The starting design was a 112-residue nanobody directed at the ribosomal protein Rpl27a from Enterocytozoonidae, possibly a single domain of it. All structures and binding effects described here were computed rather than measured.

Target: MIFEKNMIVVMTKGRMASKKAVVLSVIDESYVIVAGINRIPYKVKEHMAEWQKKKAEKFLTFVKRVNVKHLIATRYVLETSLPNIVEGKDISNVAVKSEVNKEANKVLKEVLDSNECAFLFKEMNIKA

Starting binder: EVQLVESGGGLVQAGGSLRLSCVASGIIDEDGTYAWYRQPPGNERDWVATILRSRTLYADSVKGRFTVSRDNAKNTLYLQMNSLEPEDTATYYCWDIENDIWGQGTLVTVSS

Predicted structure:
């Protein structure tokens, strides 16, 4: 198994392809649970409409059970120990998954704001 | 800045073998992650293989036939392709994951 908890990985399939994520839990040789970065805030400009300004402020994350064949491992592992966000939780339940994602969002926002790991928040050009 | 250049592509008959090379303008990072992708004509790029240090992963369609390796002395990544099939026809790319750098590709055509 090449994947481990706290490893930064790149999504390669599906709607989240090219997004980066952190391994929250290794389930088995085939599956992991990740928390990924969907959207980071970007600079609000004076000419933006109100709906554009609200969009620019969003920090969106996702939580997903992913087959390891749809991930690319990287050399990076987050140094800060992540809480056991997924421990004892079944993310196939939509409500549980939503709660896990809310907690993941808070933790990942702190990582973003501390500038701890720039690589995690840089998007890739996998579709080229 | 690092650049990647693939070579070794060409025309080969089914059942044959080819060895692709990916040469970096800088140094192939022995601790870095590199991948091979391929783009069949008219299709999207598909993952082929990944190497991180000494660990490797392969797509099911190539497992047992393809081998990825790293030669740090030659600053080169290799993809050894055996038992080639017409379905392996594609442009093959190498990718430096951490630096997000792609090569320009090398064409492999497998004839029946």
């Amino acid at each position: 198994m090449i994947f481990e908890k706290n490893m930064i990985v790149v999504m390669t399939k599906g709607r989240m392809a090219s997004k980066k994520a952190v391994v929250l839990s290794v389930i088995d040789e085939s599956y992991v649970i990740v928390a990924g970065i969907n959207r980071i805030p970007y600079k609000v400009k004076e000419h933006m409409a109100e709906w554009q300004k609200k969009k620019a402020e969003k920090f969106l994350t996702f939580v997903k059970r992913v087959n390891v064949k749809h991930l690319i491992a990287t050399r990076y592992v987050l140094e800060t120990s992540l809480p056991n966000i997924v421990e004892g939780k079944d993310i196939s339940n939509v409500a549980v998954k939503s709660e896990v994602n809310k907690e993941a969002n808070k933790v990942l926002k702190e990582v973003l704001d501390s500038n701890e790991c720039a690589f995690l928040f840089k998007e890739m050009n996998i579709k080229a | 800045e690092v650049q990647l250049v693939e070579s070794g592509g060409g025309l080969v008959q089914a059942g044959g073998s080819l060895r692709l090379s990916c040469v970096a303008s800088g140094i192939i990072d022995e601790d870095g992650t590199y991948a091979w992708y391929r783009q069949p004509p008219g299709n999207e790029r598909d993952w082929v293989a990944t190497i991180l240090r000494s660990r490797t992963l392969y797509a099911d369609s190539v497992k047992g036939r393809f081998t990825v390796s790293r030669d740090n002395a030659k600053n080169t990544l290799y993809l050894q392709m055996n038992s080639l099939e017409p379905e392996d026809t594609a442009t093959y790319y190498c990718w430096d994951i951490e630096n997000d750098i792609w090569g320009q590709g090398t064409l492999v055509t497998v004839s029946s």

With residues numbered sequentially along each chain, the binder's CDR1 lay against target Ala73 and Arg75, and CDR2 covered target Ile2 and Phe3. CDR3 ran along target Ile72 and Thr74 to Tyr76 and reached the Met124 to Ile126 loop, while framework Asp60 paired with target Lys69. Each mutant was compared with its parent, the best design up to that point.

The first mutant carried Glu98→Tyr in CDR3, and the predicted result was a large loss of binding. Glu98 had rested against target Thr74, Arg75 and Tyr76 and hydrogen-bonded to the Arg75 backbone. The mutant could not be placed reliably, perhaps because a bulky, neutral ring fitted poorly beside that arginine.

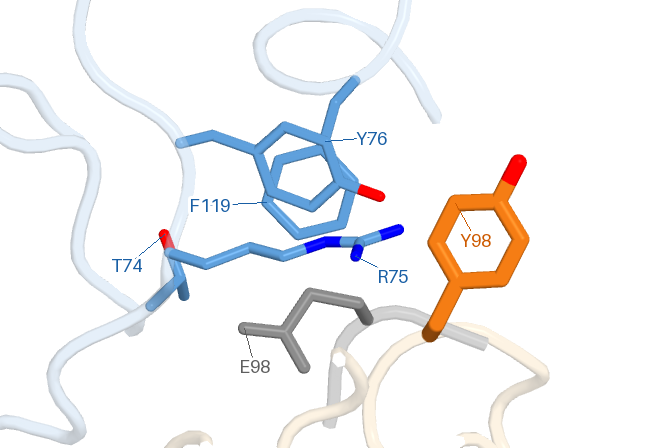
Glu98→Tyr near target Thr74, Arg75, Tyr76 and Phe119, with the old side chain gray, the new one orange and target residues blue. Each close-up shows one of several predicted models, with close polar atoms joined by dashes; the description keeps to bonds found in a majority of the models.

Trp95→Glu, also in CDR3, was predicted to be strongly affinity-reducing. The tryptophan had covered target Met124 and Ile126, and no dependable binding geometry emerged without it. A carboxylate was probably a poor partner for these nonpolar side chains.

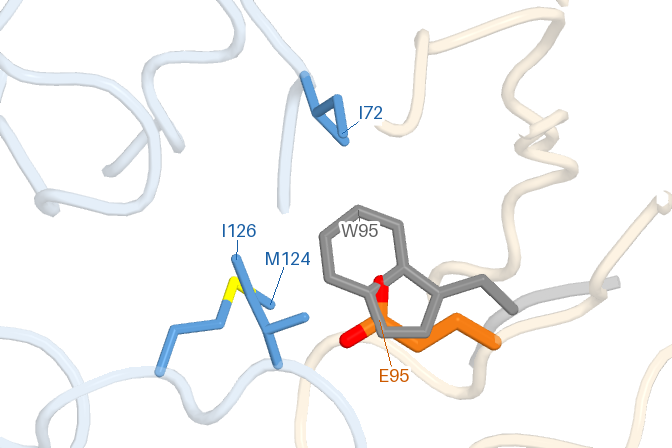
Trp95→Glu beside target Ile72, Met124 and Ile126.

Asp29→Trp in CDR1 with Leu52→Val in CDR2 greatly weakened modelled binding. Asp29 had formed a salt bridge with target Arg75, and Leu52 had touched target Ile2 and Arg75. The mutant's placement was uncertain, and the lost charge, added bulk or shorter side chain could each have been responsible.

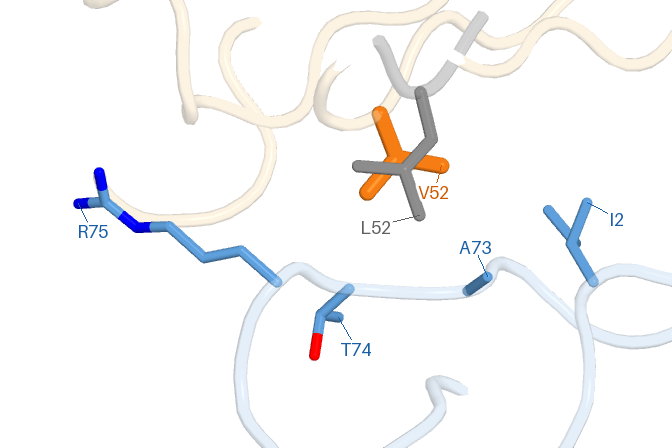
Leu52→Val near target Ile2, Ala73, Thr74 and Arg75.

Combining Thr33→Pro in CDR1 with Leu52→Thr sharply reduced predicted binding, again leaving no trustworthy model of the complex. Proline could not donate a hydrogen bond to the target Ala73 backbone in Thr33's stead, and threonine offered less nonpolar surface than Leu52. Either might have mattered.

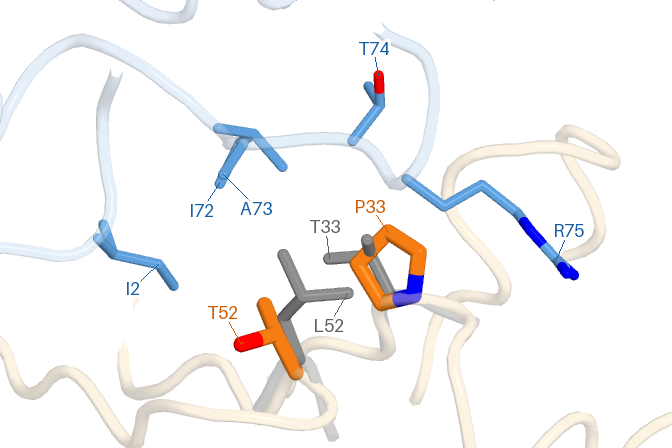
Thr33→Pro and Leu52→Thr laid onto the parent's pose, with target Ile2 and Ile72 to Arg75.

The Thr33→Ser form was predicted to grip the target more tightly, and it became the parent. Serine kept the hydrogen bond to the target Ala73 backbone and added contact with target Thr74, although binder Asp100 lost its bond to target Asn125. Dropping the methyl group may have let CDR1 settle closer.

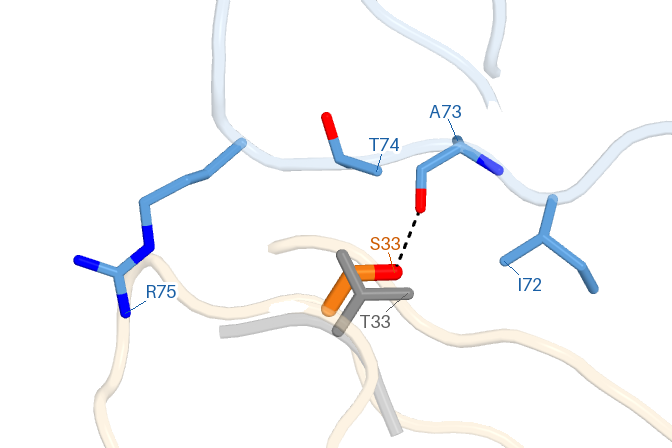
Thr33→Ser beside target Ile72, Ala73, Thr74 and Arg75.

The next mutant paired Asp31→Asn in CDR1 with Ile97→Val in CDR3. Computed binding improved, and both changes were carried forward. Residue 31 still only grazed target Arg75, and residue 97 still lay against target Ile72, so the contacts neither explained the gain nor showed which change produced it.

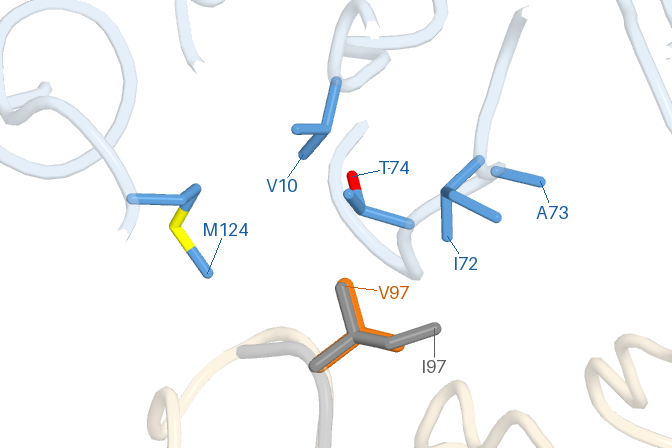
Ile97→Val among target Val10, Ile72, Ala73, Thr74 and Met124.

Leu52→Met with Thr56→Glu, both in CDR2, was predicted to be affinity-reducing. Methionine kept leucine's contacts with target Ile2 and Thr74 but traded target Arg75 for Ala73. Residue 56 lost its faint touch on target Ile2. Leucine's branched shape may have fitted better, but the two effects could not be separated.

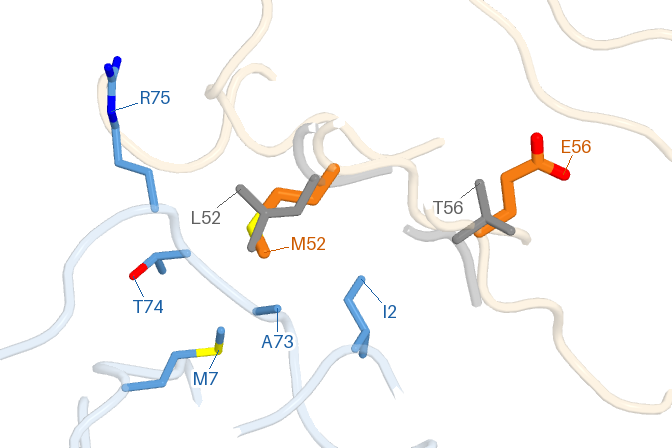
Leu52→Met and Thr56→Glu near target Ile2, Met7 and Ala73 to Arg75.

Leu57→Asp in CDR2 weakened modelled binding. Leucine had nestled against target Ile2, Phe3, Val68 and Lys69, whereas aspartate made only a salt bridge to that lysine. Neither the ion pair nor a new contact between binder Tyr37 and target Ile72 appeared to repay the lost hydrophobic packing.

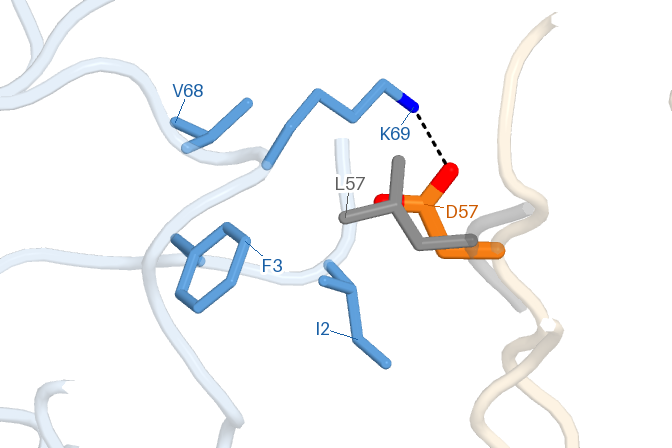
Leu57→Asp facing target Ile2, Phe3, Val68 and Lys69.

In CDR3, Val97→Leu with Asp100→Ser greatly reduced predicted binding, and the binder's position became uncertain. In the parent, Val97 met target Ile72, while Asp100 touched target Met124 and had regained its bond to the target Asn125 backbone. Leucine may have crowded its site, or serine may have fallen short of that loop.

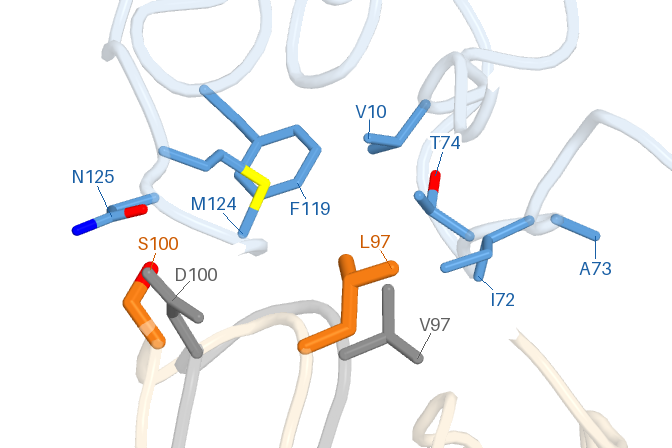
Val97→Leu and Asp100→Ser near target Val10, Ile72, Met124 and Asn125.

The Tyr58→Phe form was expected to hold the target about as tightly as the parent, which was retained. This CDR2 tyrosine had only brushed target Lys69, and phenylalanine made no lasting contact, so the hydroxyl seemed to contribute little.

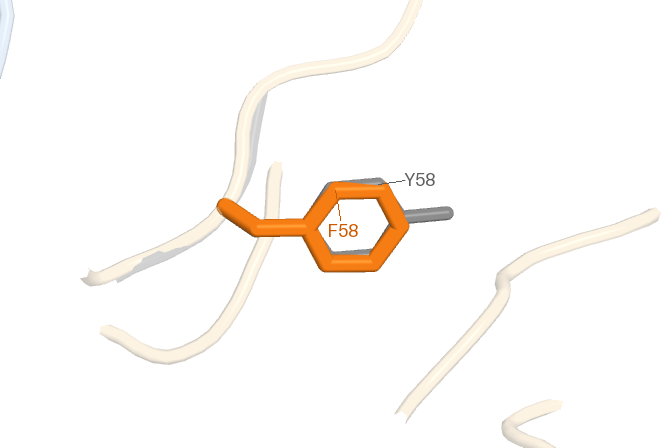
Tyr58→Phe, with no target residue close enough to be drawn.

Leu52→Lys was then combined with Trp95→Met, and predicted binding was severely impaired. Lysine touched target Ile2, Met7 and Thr74 but lost target Arg75, whose charge may have repelled it. Methionine only skimmed target Met124 and Ile126, where tryptophan had packed against both and against target Ile72. Binder Trp47 also left that isoleucine as binder Tyr37 reached it. Either change could have driven the loss.

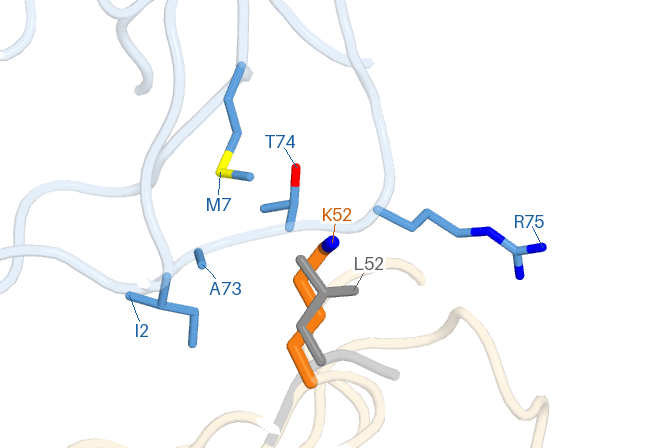
Leu52→Lys near target Ile2, Met7 and Ala73 to Arg75.

Asp29→Asn with Arg55→Glu in CDR2 was predicted to be roughly affinity-neutral and was not adopted. Residue 29 lost its salt bridge to target Arg75. Residue 55 still lay against target Ile2 but lost its hydrogen bond to that backbone and its salt bridge to target Glu4. These polar links may have been worth little in competition with water.

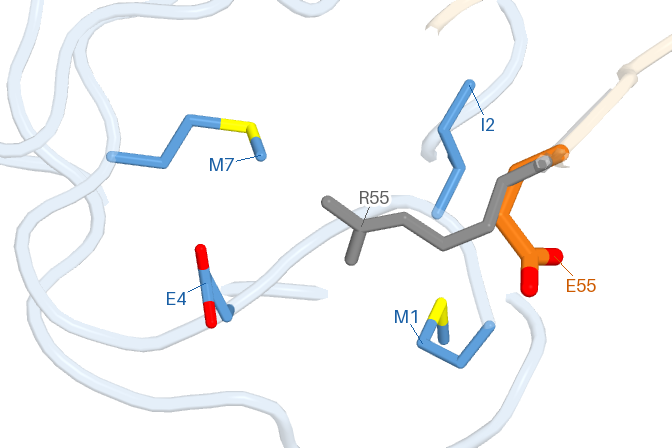
Arg55→Glu beside target Met1, Ile2, Glu4 and Met7.

Ser33→Thr with Arg53→Gly in CDR2 weakened computed binding. Threonine still bonded to the target Ala73 backbone but packed against that alanine instead of target Thr74, and glycine lost a marginal contact with target Arg75. Binder Trp47 and Leu57 also shed contacts, though Tyr37 reached target Ile72. This agreed with the earlier preference for serine, but the glycine may have contributed.

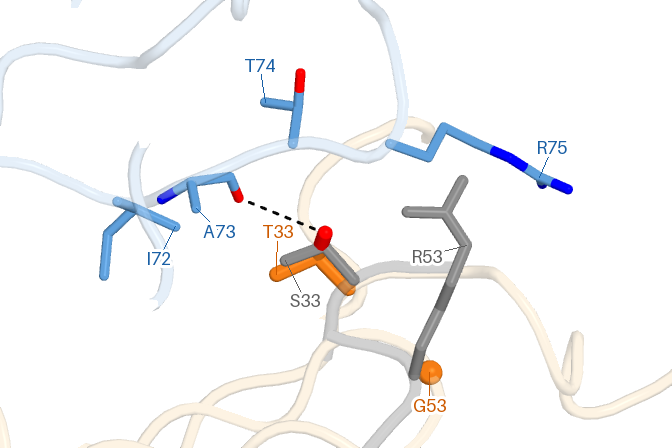
Ser33→Thr and Arg53→Gly near target Ile72 to Arg75.

Together, Leu57→Phe and Asp100→Asn did little to alter predicted binding, so the parent stood. Phenylalanine still covered target Ile2, Phe3 and Val68, though not Lys69, and asparagine preserved aspartate's contacts with target Met124 and Asn125. Binder Arg53 gained a bond to the target Arg75 backbone, while Trp47 and Trp95 lost some packing. Both substitutes apparently kept the chemistry that mattered.

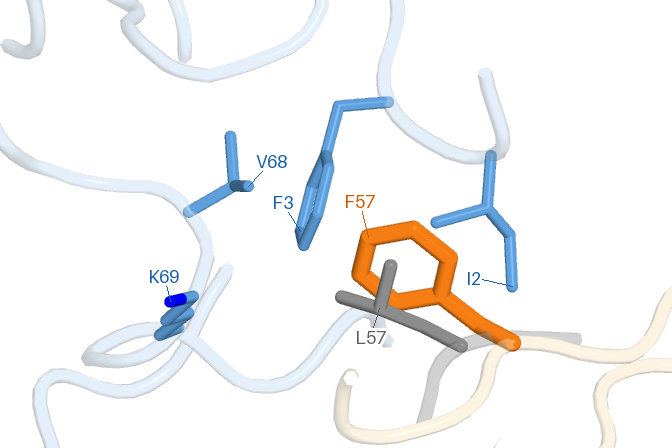
Leu57→Phe facing target Ile2, Phe3, Val68 and Lys69.

The Asn31→Glu, Asp100→Met form was predicted to grip less tightly. Residue 31 remained at the fringe of target Arg75. Methionine lay against target Met124 and Asn125 without aspartate's hydrogen bond to the latter's backbone, a plausible cause, although an effect of the glutamate could not be excluded.

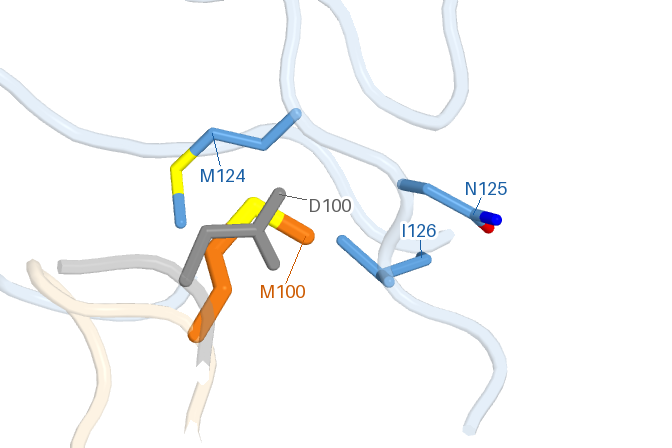
Asp100→Met beside target Met124, Asn125 and Ile126.

The binder was changed by Asn99→Asp in CDR3, with essentially no net effect on modelled binding, and the parent was kept. Neither side chain engaged the target consistently, and a new contact between binder Tyr37 and target Ile72 brought no evident benefit.

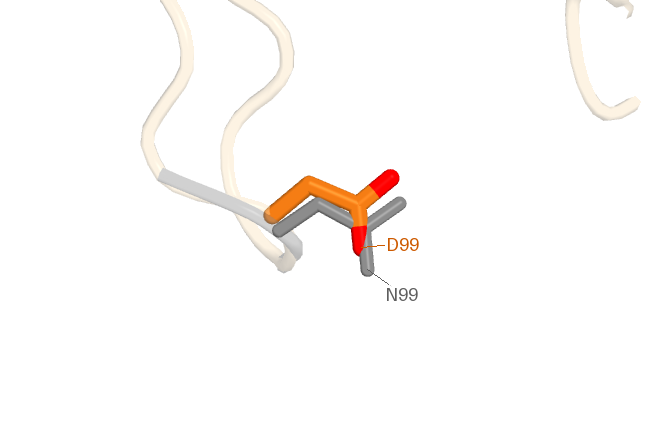
Asn99→Asp, with no target residue within drawing range.

Ser33→Val was predicted to be strongly affinity-reducing. Valine still touched target Thr74, but the hydrogen bond to the target Ala73 backbone disappeared. Binder Trp47 lost target Lys69 and Ile72, and binder Leu57 lost target Val68. A branched side chain without a hydroxyl probably disturbed how the whole binder sat.

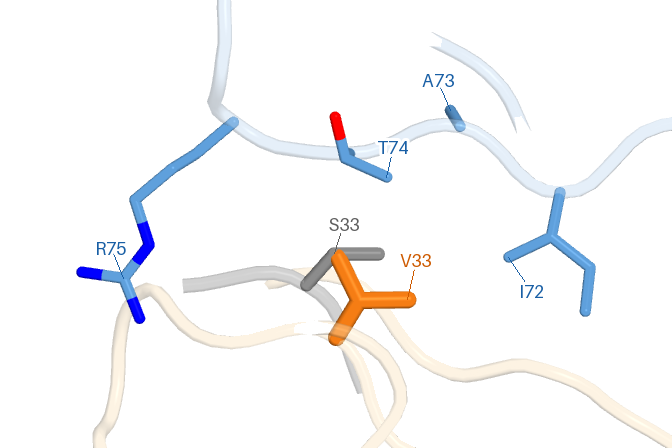
Ser33→Val beside target Ile72, Ala73, Thr74 and Arg75.

The best design overall carried Asp31→Asn, Thr33→Ser and Ile97→Val. It was predicted to bind far better than the starting design, with a confidently modelled interface.

Final binder: EVQLVESGGGLVQAGGSLRLSCVASGIIDENGSYAWYRQPPGNERDWVATILRSRTLYADSVKGRFTVSRDNAKNTLYLQMNSLEPEDTATYYCWDVENDIWGQGTLVTVSS

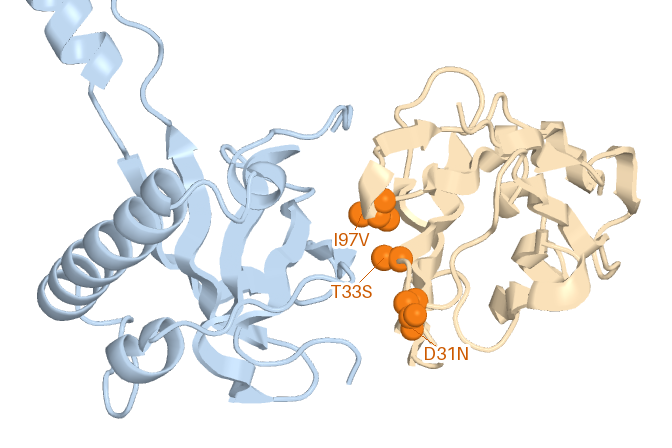
The final complex, with the target pale blue, the binder pale orange and side chains that differ from the start as orange spheres.

The predictions favored a small hydrogen-bonding side chain at binder position 33, facing the target Ala73 backbone: serine did better than threonine and much better than valine. They also favored Glu98 against target Thr74 to Tyr76 and Phe119, and a large nonpolar Trp95 over target Ile72, Met124 and Ile126. Binder position 57 suited a hydrophobic side chain against target Ile2, Phe3 and Val68.

Evidence from paired changes was less direct. It pointed to leucine at binder position 52 between target Ile2 and Arg75, valine at 97 against target Ile72, and aspartate or asparagine at 100 to bond with the target Asn125 backbone. Binder positions 58 and 99 tolerated conservative changes, and the salt bridges from 29 and 55 appeared dispensable when removed together. The predictions argued against acids on the hydrophobic patches, a bulky ring at binder position 98 and giving up the hydroxyl at 33.